The target was a CVNH domain protein from Ceratobasidium sp. AG-Ba, and the sequence used may be one domain of a longer chain. The binding site lay mostly on loops, with contributions from helix and strand, and mixed hydrophobic side chains with polar and acidic ones.

Target sequence: MSFSRNSRNIHLEGDATLVAECERAGGRGFANSTLNLNTCLGNIDGSFKWGQTDYSLTALNVRLEGTVLKARLQRAESAAEFKESQVNLDDHIENHNGQLRYTP

Starting minibinder, 66 residues: QEQEEEEEELLQRFSPAERRIYRRYIRLRKELKREMRRSGQPDRELRRELQRAFKEFARVLAAAAA

A model of the two together, with the target as the first chain:
Amino acid sequence: MSFSRNSRNIHLEGDATLVAECERAGGRGFANSTLNLNTCLGNIDGSFKWGQTDYSLTALNVRLEGTVLKARLQRAESAAEFKESQVNLDDHIENHNGQLRYTP
Amino acid sequence: QEQEEEEEELLQRFSPAERRIYRRYIRLRKELKREMRRSGQPDRELRRELQRAFKEFARVLAAAAA
Repeated sequence: MSFSRNSRNIHLEGDATLVAECERAGGRGFANSTLNLNTCLGNIDGSFKWGQTDYSLTALNVRLEGTVLKARLQRAESAAEFKESQVNLDDHIENHNGQLRYTP
Repeated sequence: QEQEEEEEELLQRFSPAERRIYRRYIRLRKELKREMRRSGQPDRELRRELQRAFKEFARVLAAAAA
């Protein structure tokens, strides 16, 4: 289940740390949780790729708008060429009992 | 071929100091790729150094676009 349905104060710290207050199971309040998106998102030729790593090493202007992560991602064939790209974190990030988790 | 021409044009616009920044970044990127192929677990210090080099190169790119 996508994390945004039961999480609040969703934001990015730095270029890769997803931060949110995530509702615990049973409606027992919210837990502060973080997830290092570099562990589950990469950059393949200027596009975000789930299951890869370290997208932020080649990303500029990284920001989170709602649940949509946006950045200029470096293309594979030219170090100076970048592509404006985005990915919706709800596609693979879940709230498991108050903790953010990448789900393949 | 078109990529080689584009890179050559970019380097022509760089000062000597900016070319050094670019070359360091490219060297570190290649080194990381080699370690990924060889071991699959690149050194944490190499990752940090590459990130610093990338940010420095990004500043050069921003200045060149101005």

Every structure and every shift in binding described here came from computation, and none was checked by experiment.

The binder's third helix supplied most of the starting interface, lying against target Leu57 to Leu60, Ala79, Ala80 and Phe82 and forming salt bridges to target Asp15 and Asp54. Its second helix hydrogen-bonded to target Gln74, and its first approached target Glu77 and Glu81. Each trial was made on, and compared with, the best design up to that point, called the parent sequence.

## Trial 1: R47K

Binder Arg47, in the third helix, formed a salt bridge with target Asp54. With lysine in its place, the design was predicted to bind better. Lys47 kept the salt bridge and also packed against target Asp54 and Leu57, suggesting that the slimmer side chain fitted more closely while supplying the same charge. R47K was carried forward.

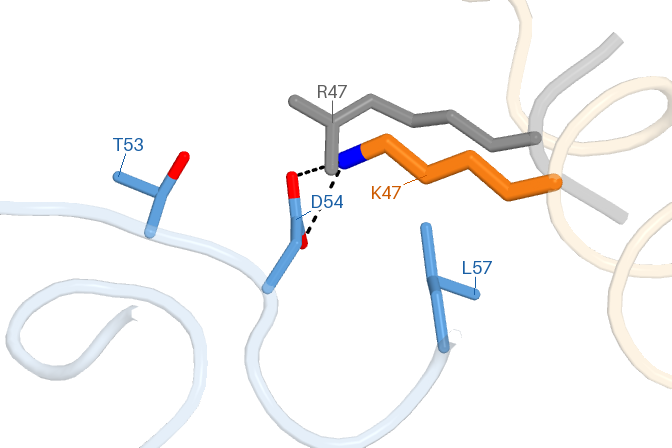
R47K beside target Thr53, Asp54 and Leu57, with the old side chain in gray, the new one in orange and target residues in blue. Dashes in these pictures mark polar contacts in a single prediction; the text counts only contacts that most of the models share.

## Trial 2: Q12A and D43T

Neither binder Gln12, in the first helix, nor binder Asp43, in a loop, made lasting contact with the target. The double mutant was predicted to bind about as well as the parent sequence. Alanine and threonine did not engage the target either, which probably explains the indifference. Neither was kept.

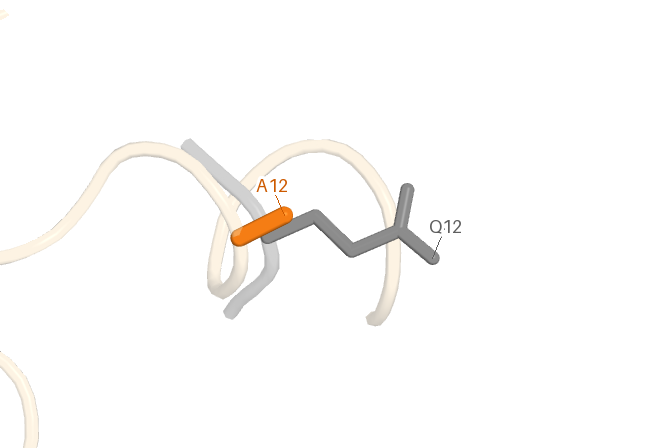
Q12A, with no target residue near enough to be drawn.

## Trial 3: Q51R

From the third helix, binder Gln51 only grazed target Asp15, Ser56 and Leu57. Arginine here made a far better predicted binder. Arg51 formed a salt bridge with target Asp15, hydrogen-bonded to the backbone of target Ser56 and Ala59, and rested against Leu57. Binder Lys55 lost its own bridge to Asp15, while binder Tyr25 and Phe54 gained packing against target Gln74.

The likely advantage was arginine's reach and its guanidinium group, which can engage a carboxylate and backbone carbonyls at once. Q51R joined R47K in the parent sequence.

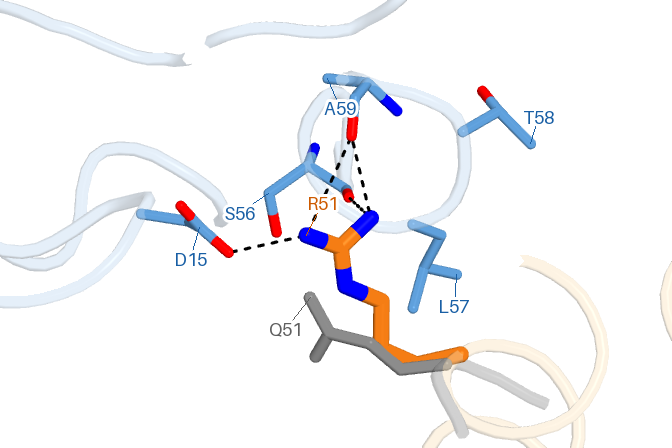
Q51R among target Asp15, Ser56, Leu57, Thr58 and Ala59.

## Trial 4: L32A and F54Y

Binder Leu32, in the second helix, lightly brushed target Leu57. Binder Phe54, in the third, nestled among target Leu57, Thr58, Ala59, Leu60, Gln74 and Phe82. With both mutated, the design was predicted to bind far worse, and it could not be placed reliably on the target. Tyrosine's hydroxyl may have been unwelcome in a largely hydrophobic patch, but its effect could not be separated from that of L32A. Both were dropped.

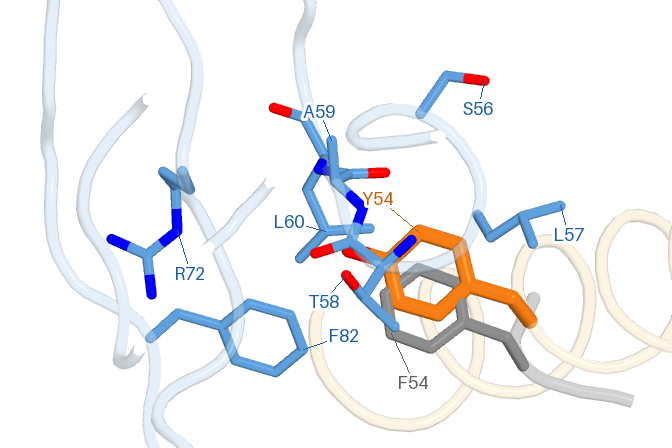
F54Y with target Ser56 to Leu60, Arg72 and Phe82.

## Trial 5: F54A

This mutation removed the ring of binder Phe54, which spanned the patch from target Leu57 to Phe82. The result was a far poorer predicted binder, with no dependable model of the complex. Since nothing else was changed, the ring's broad packing appeared to anchor the interface. Phe54 stayed.

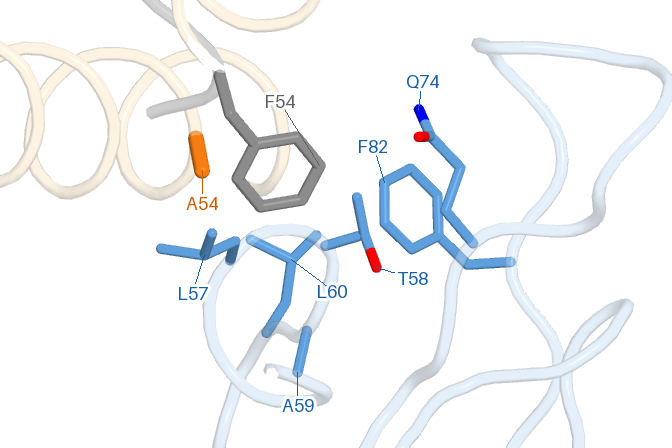
F54A facing target Leu57 to Leu60, Gln74 and Phe82.

## Trial 6: F54D

Aspartate replaced binder Phe54 at the same patch around target Leu60 and Phe82. The variant was predicted to bind far worse and was discarded. The binder adopted a different pose, in which its new aspartate made only glancing contact with target Leu57. A short, charged side chain probably could neither fill the ring's space nor repay the cost of shedding water there.

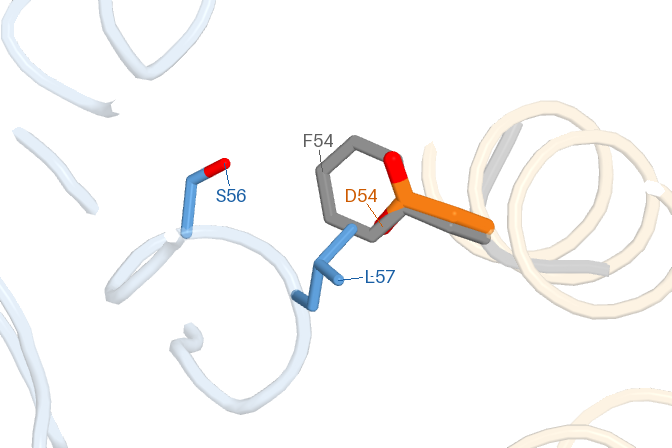
F54D near target Ser56 and Leu57, with the old binder laid onto the new pose.

## Trial 7: Y25F and F54M

Binder Tyr25, in the second helix, hydrogen-bonded to and leaned on target Gln74, at the edge of the patch covered by binder Phe54. Together, the two mutations gave a poorer predicted binder and were not kept. Phe25 packed against target Gln74 and Ala79 without the hydrogen bond. Met54 retained target Thr58, Leu60 and Phe82 but lost Leu57, Ala59 and Gln74, although binder Leu50 picked up Leu57. The missing hydroxyl, the reduced coverage or both could have been responsible.

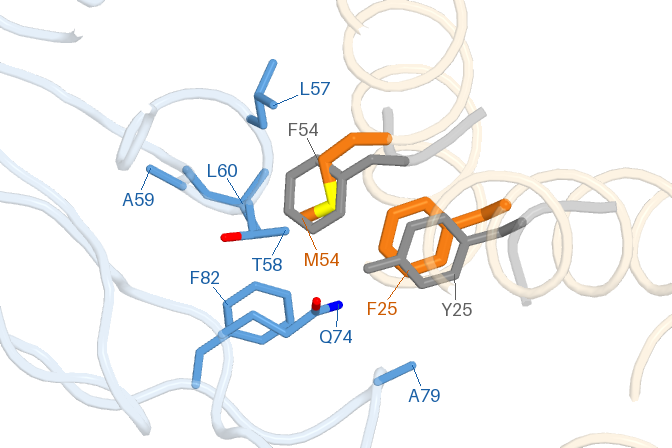
F54M and Y25F with target Leu57 to Leu60, Gln74, Ala79 and Phe82.

## Trial 8: S15T and V60A

Binder Ser15 sat in a loop and binder Val60 in the third helix, neither in steady touch with the target. Predicted binding was essentially unchanged by the pair. The replacements also formed no lasting contacts, so they presumably had little to add or take away. The parent sequence stood.

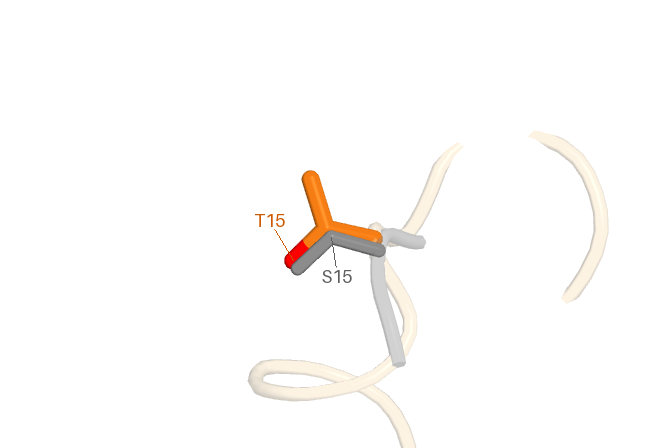
S15T, with no target residue close enough to appear.

## Trial 9: R29L and L61E

Binder Arg29, in the second helix, hydrogen-bonded to target Gln74, while binder Leu61, in the third, lay against target Ala80 and Phe82. This design was predicted to bind far worse, and no trustworthy bound arrangement emerged. Leucine's side chain could not supply the hydrogen bond, and glutamate brought charge to a nonpolar contact. Either might have done the damage, and both were rejected.

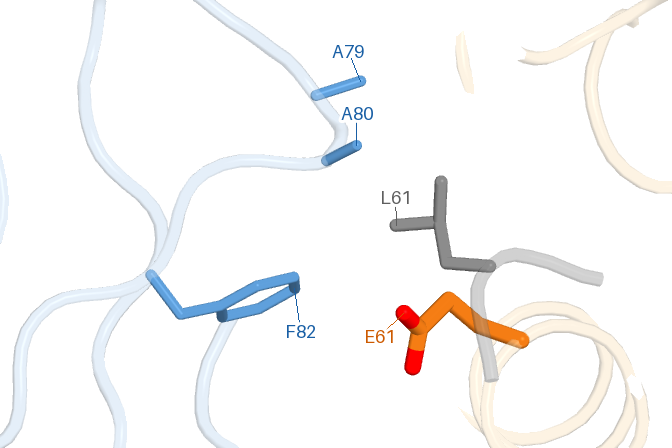
L61E beside target Ala79, Ala80 and Phe82.

## Trial 10: F54L

Leucine was substituted for binder Phe54, whose ring touched target Leu57 to Leu60, Gln74 and Phe82. The mutant was predicted to bind worse. Like methionine, Leu54 reached only target Thr58, Leu60 and Phe82. Binder Lys55 regained its bridge to target Asp15 and binder Phe57 gained target Ala80, but binder Tyr25 and Lys47 lost packing against target Gln74 and Asp54, respectively. Hydrophobicity alone seemed insufficient without the breadth of the ring, and Phe54 was retained.

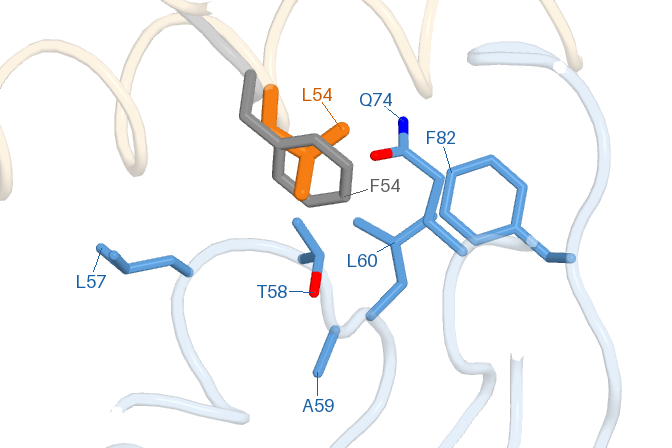
F54L against target Leu57 to Leu60, Gln74 and Phe82.

## Trial 11: L50F

Binder Leu50, in the third helix, made marginal contact with target Leu57. Phenylalanine gave neither a better nor a poorer predicted binder and was not adopted. Phe50 packed against target Leu57 and Thr58, and binder Arg51 gained a hydrogen bond to the Leu57 backbone, but binder Tyr25 lost its packing against target Gln74. The gains and the loss may have offset each other.

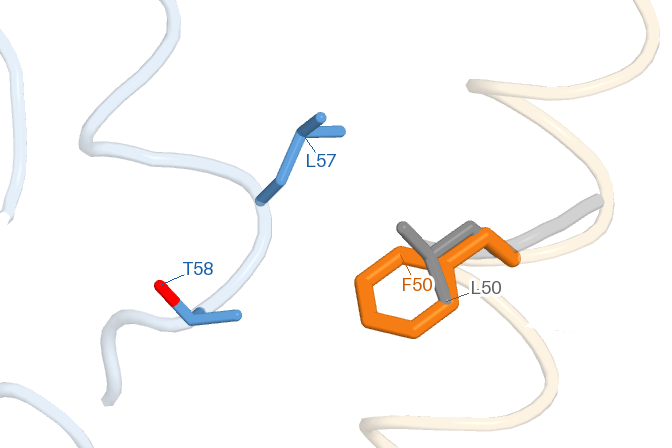
L50F next to target Leu57 and Thr58.

## Trial 12: F57M

Binder Phe57, in the third helix, rested on target Ala79. With methionine there, the design was predicted to bind much as before. Met57 only skimmed target Gln74 and Ala79, but binder Tyr22 and Tyr25 now packed against Ala79, and binder Arg51 bonded to the backbone of target Leu57. These contacts plausibly made up for the missing ring. The parent sequence kept Phe57.

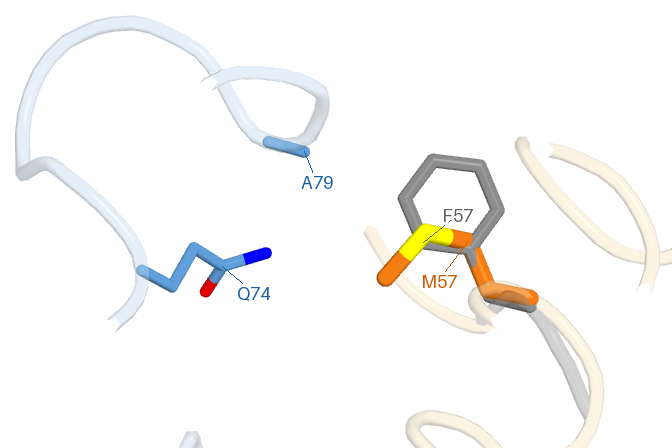
F57M near target Gln74 and Ala79.

## Trial 13: Y25N and F54Y

Binder Tyr25 held target Gln74 through a hydrogen bond and packing, and binder Phe54 covered the adjoining hydrophobic patch. Changing both produced a far poorer predicted binder whose position on the target was uncertain. Asparagine may have been too short to reach Gln74. F54Y was also suspect, since both designs containing it fared badly, but it was never tested alone. Neither mutation was kept.

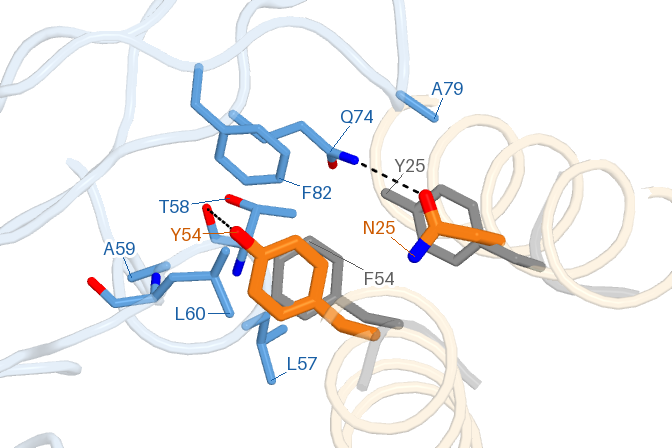
F54Y and Y25N with target Leu57 to Leu60, Gln74, Ala79 and Phe82.

## Trial 14: R29F

Binder Arg29, a hydrogen-bond partner of target Gln74, became phenylalanine. This single mutation was predicted to make binding far worse and was discarded. Phe29 packed against target Thr58 instead of bonding to Gln74. Consistent with the variant containing R29L, the position seemed to prefer a long polar side chain to a hydrophobic one, although the contacts did not fully explain so large a loss.

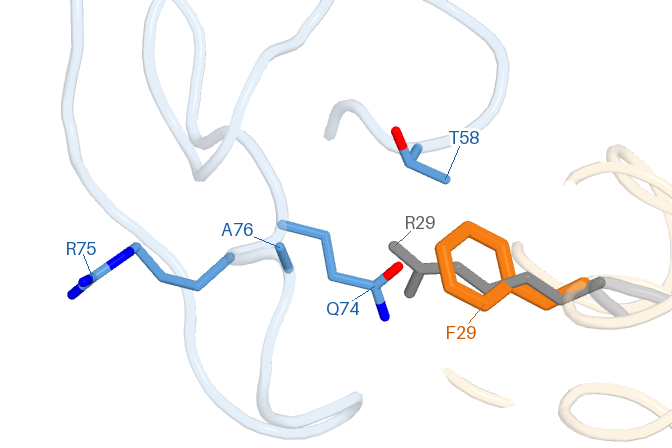
R29F with target Thr58, Gln74, Arg75 and Ala76.

## Trial 15: L32F and K47H

Binder Leu32 just reached target Leu57, while binder Lys47 packed against target Leu57 and Asp54 and formed a salt bridge with the latter. The double mutant was a far poorer predicted binder, with no convincing docked structure. Histidine, shorter and mostly neutral, would probably weaken the salt bridge, and Phe32 may have crowded its neighbors. The two effects could not be told apart, and the parent sequence was unchanged.

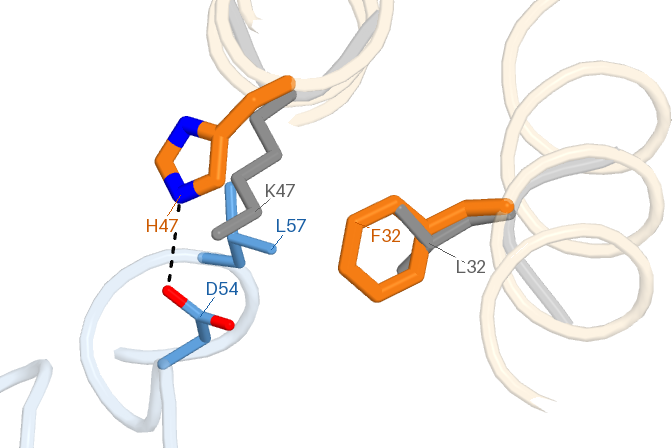
K47H and L32F beside target Asp54 and Leu57.

## Trial 16: M36R and A65R

Binder Met36, in the second helix, and binder Ala65, near the end of the third, had no persistent target contacts. With arginine at both positions, the design was predicted to bind better. Arg36 hydrogen-bonded to target Thr53 and formed a salt bridge with target Asp54, while Arg65 packed against target Ala80 and bonded to its backbone. Binder Gln3 also gained packing against target Glu81, and binder Arg51 a bond to the backbone of target Leu57.

The long side chains apparently extended the interface at both ends, though neither could be credited alone. Both were kept.

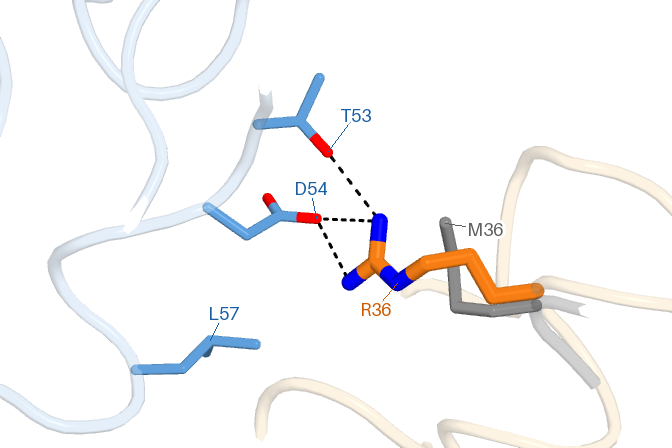
M36R with target Thr53, Asp54 and Leu57.

## What the predictions favored

The best design combined M36R, K47 from R47K, Q51R and A65R. It was predicted to bind far better than the start, and its interface was modelled with confidence.

Final sequence: QEQEEEEEELLQRFSPAERRIYRRYIRLRKELKRERRRSGQPDRELKRELRRAFKEFARVLAAARA

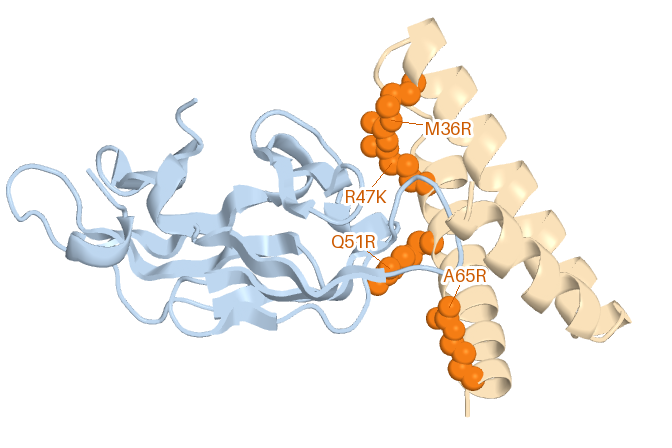
The whole final complex, with the target in pale blue, the binder in pale orange and side chains that differ from the start as orange spheres.

At the center, the predictions favored phenylalanine at binder position 54, covering target Thr58, Ala59, Leu60, Gln74 and Phe82 in the final model. Binder Phe57, Ala58 and Leu61 continued this nonpolar face, with methionine tolerated at 57. Around it they favored long, positive side chains: binder Arg51 for target Asp15 and the nearby backbone, binder Lys47 for target Asp54, and binder Arg36 and Arg65, tested only together, at the edges. Binder Tyr25 and Arg29 also looked worth preserving, although Tyr25 was never mutated alone and Arg29's bond to target Gln74 was not among the final contacts.

Mutations that stayed out of contact offered no predicted gain, nor did extra bulk at binder position 50. The changes to avoid were a small or charged residue at binder position 54, to a lesser degree an aliphatic one there, and a hydrophobic replacement for Arg29. On the weaker evidence of paired mutations, the predictions also disfavored tyrosine at 54, glutamate at 61 and histidine at 47.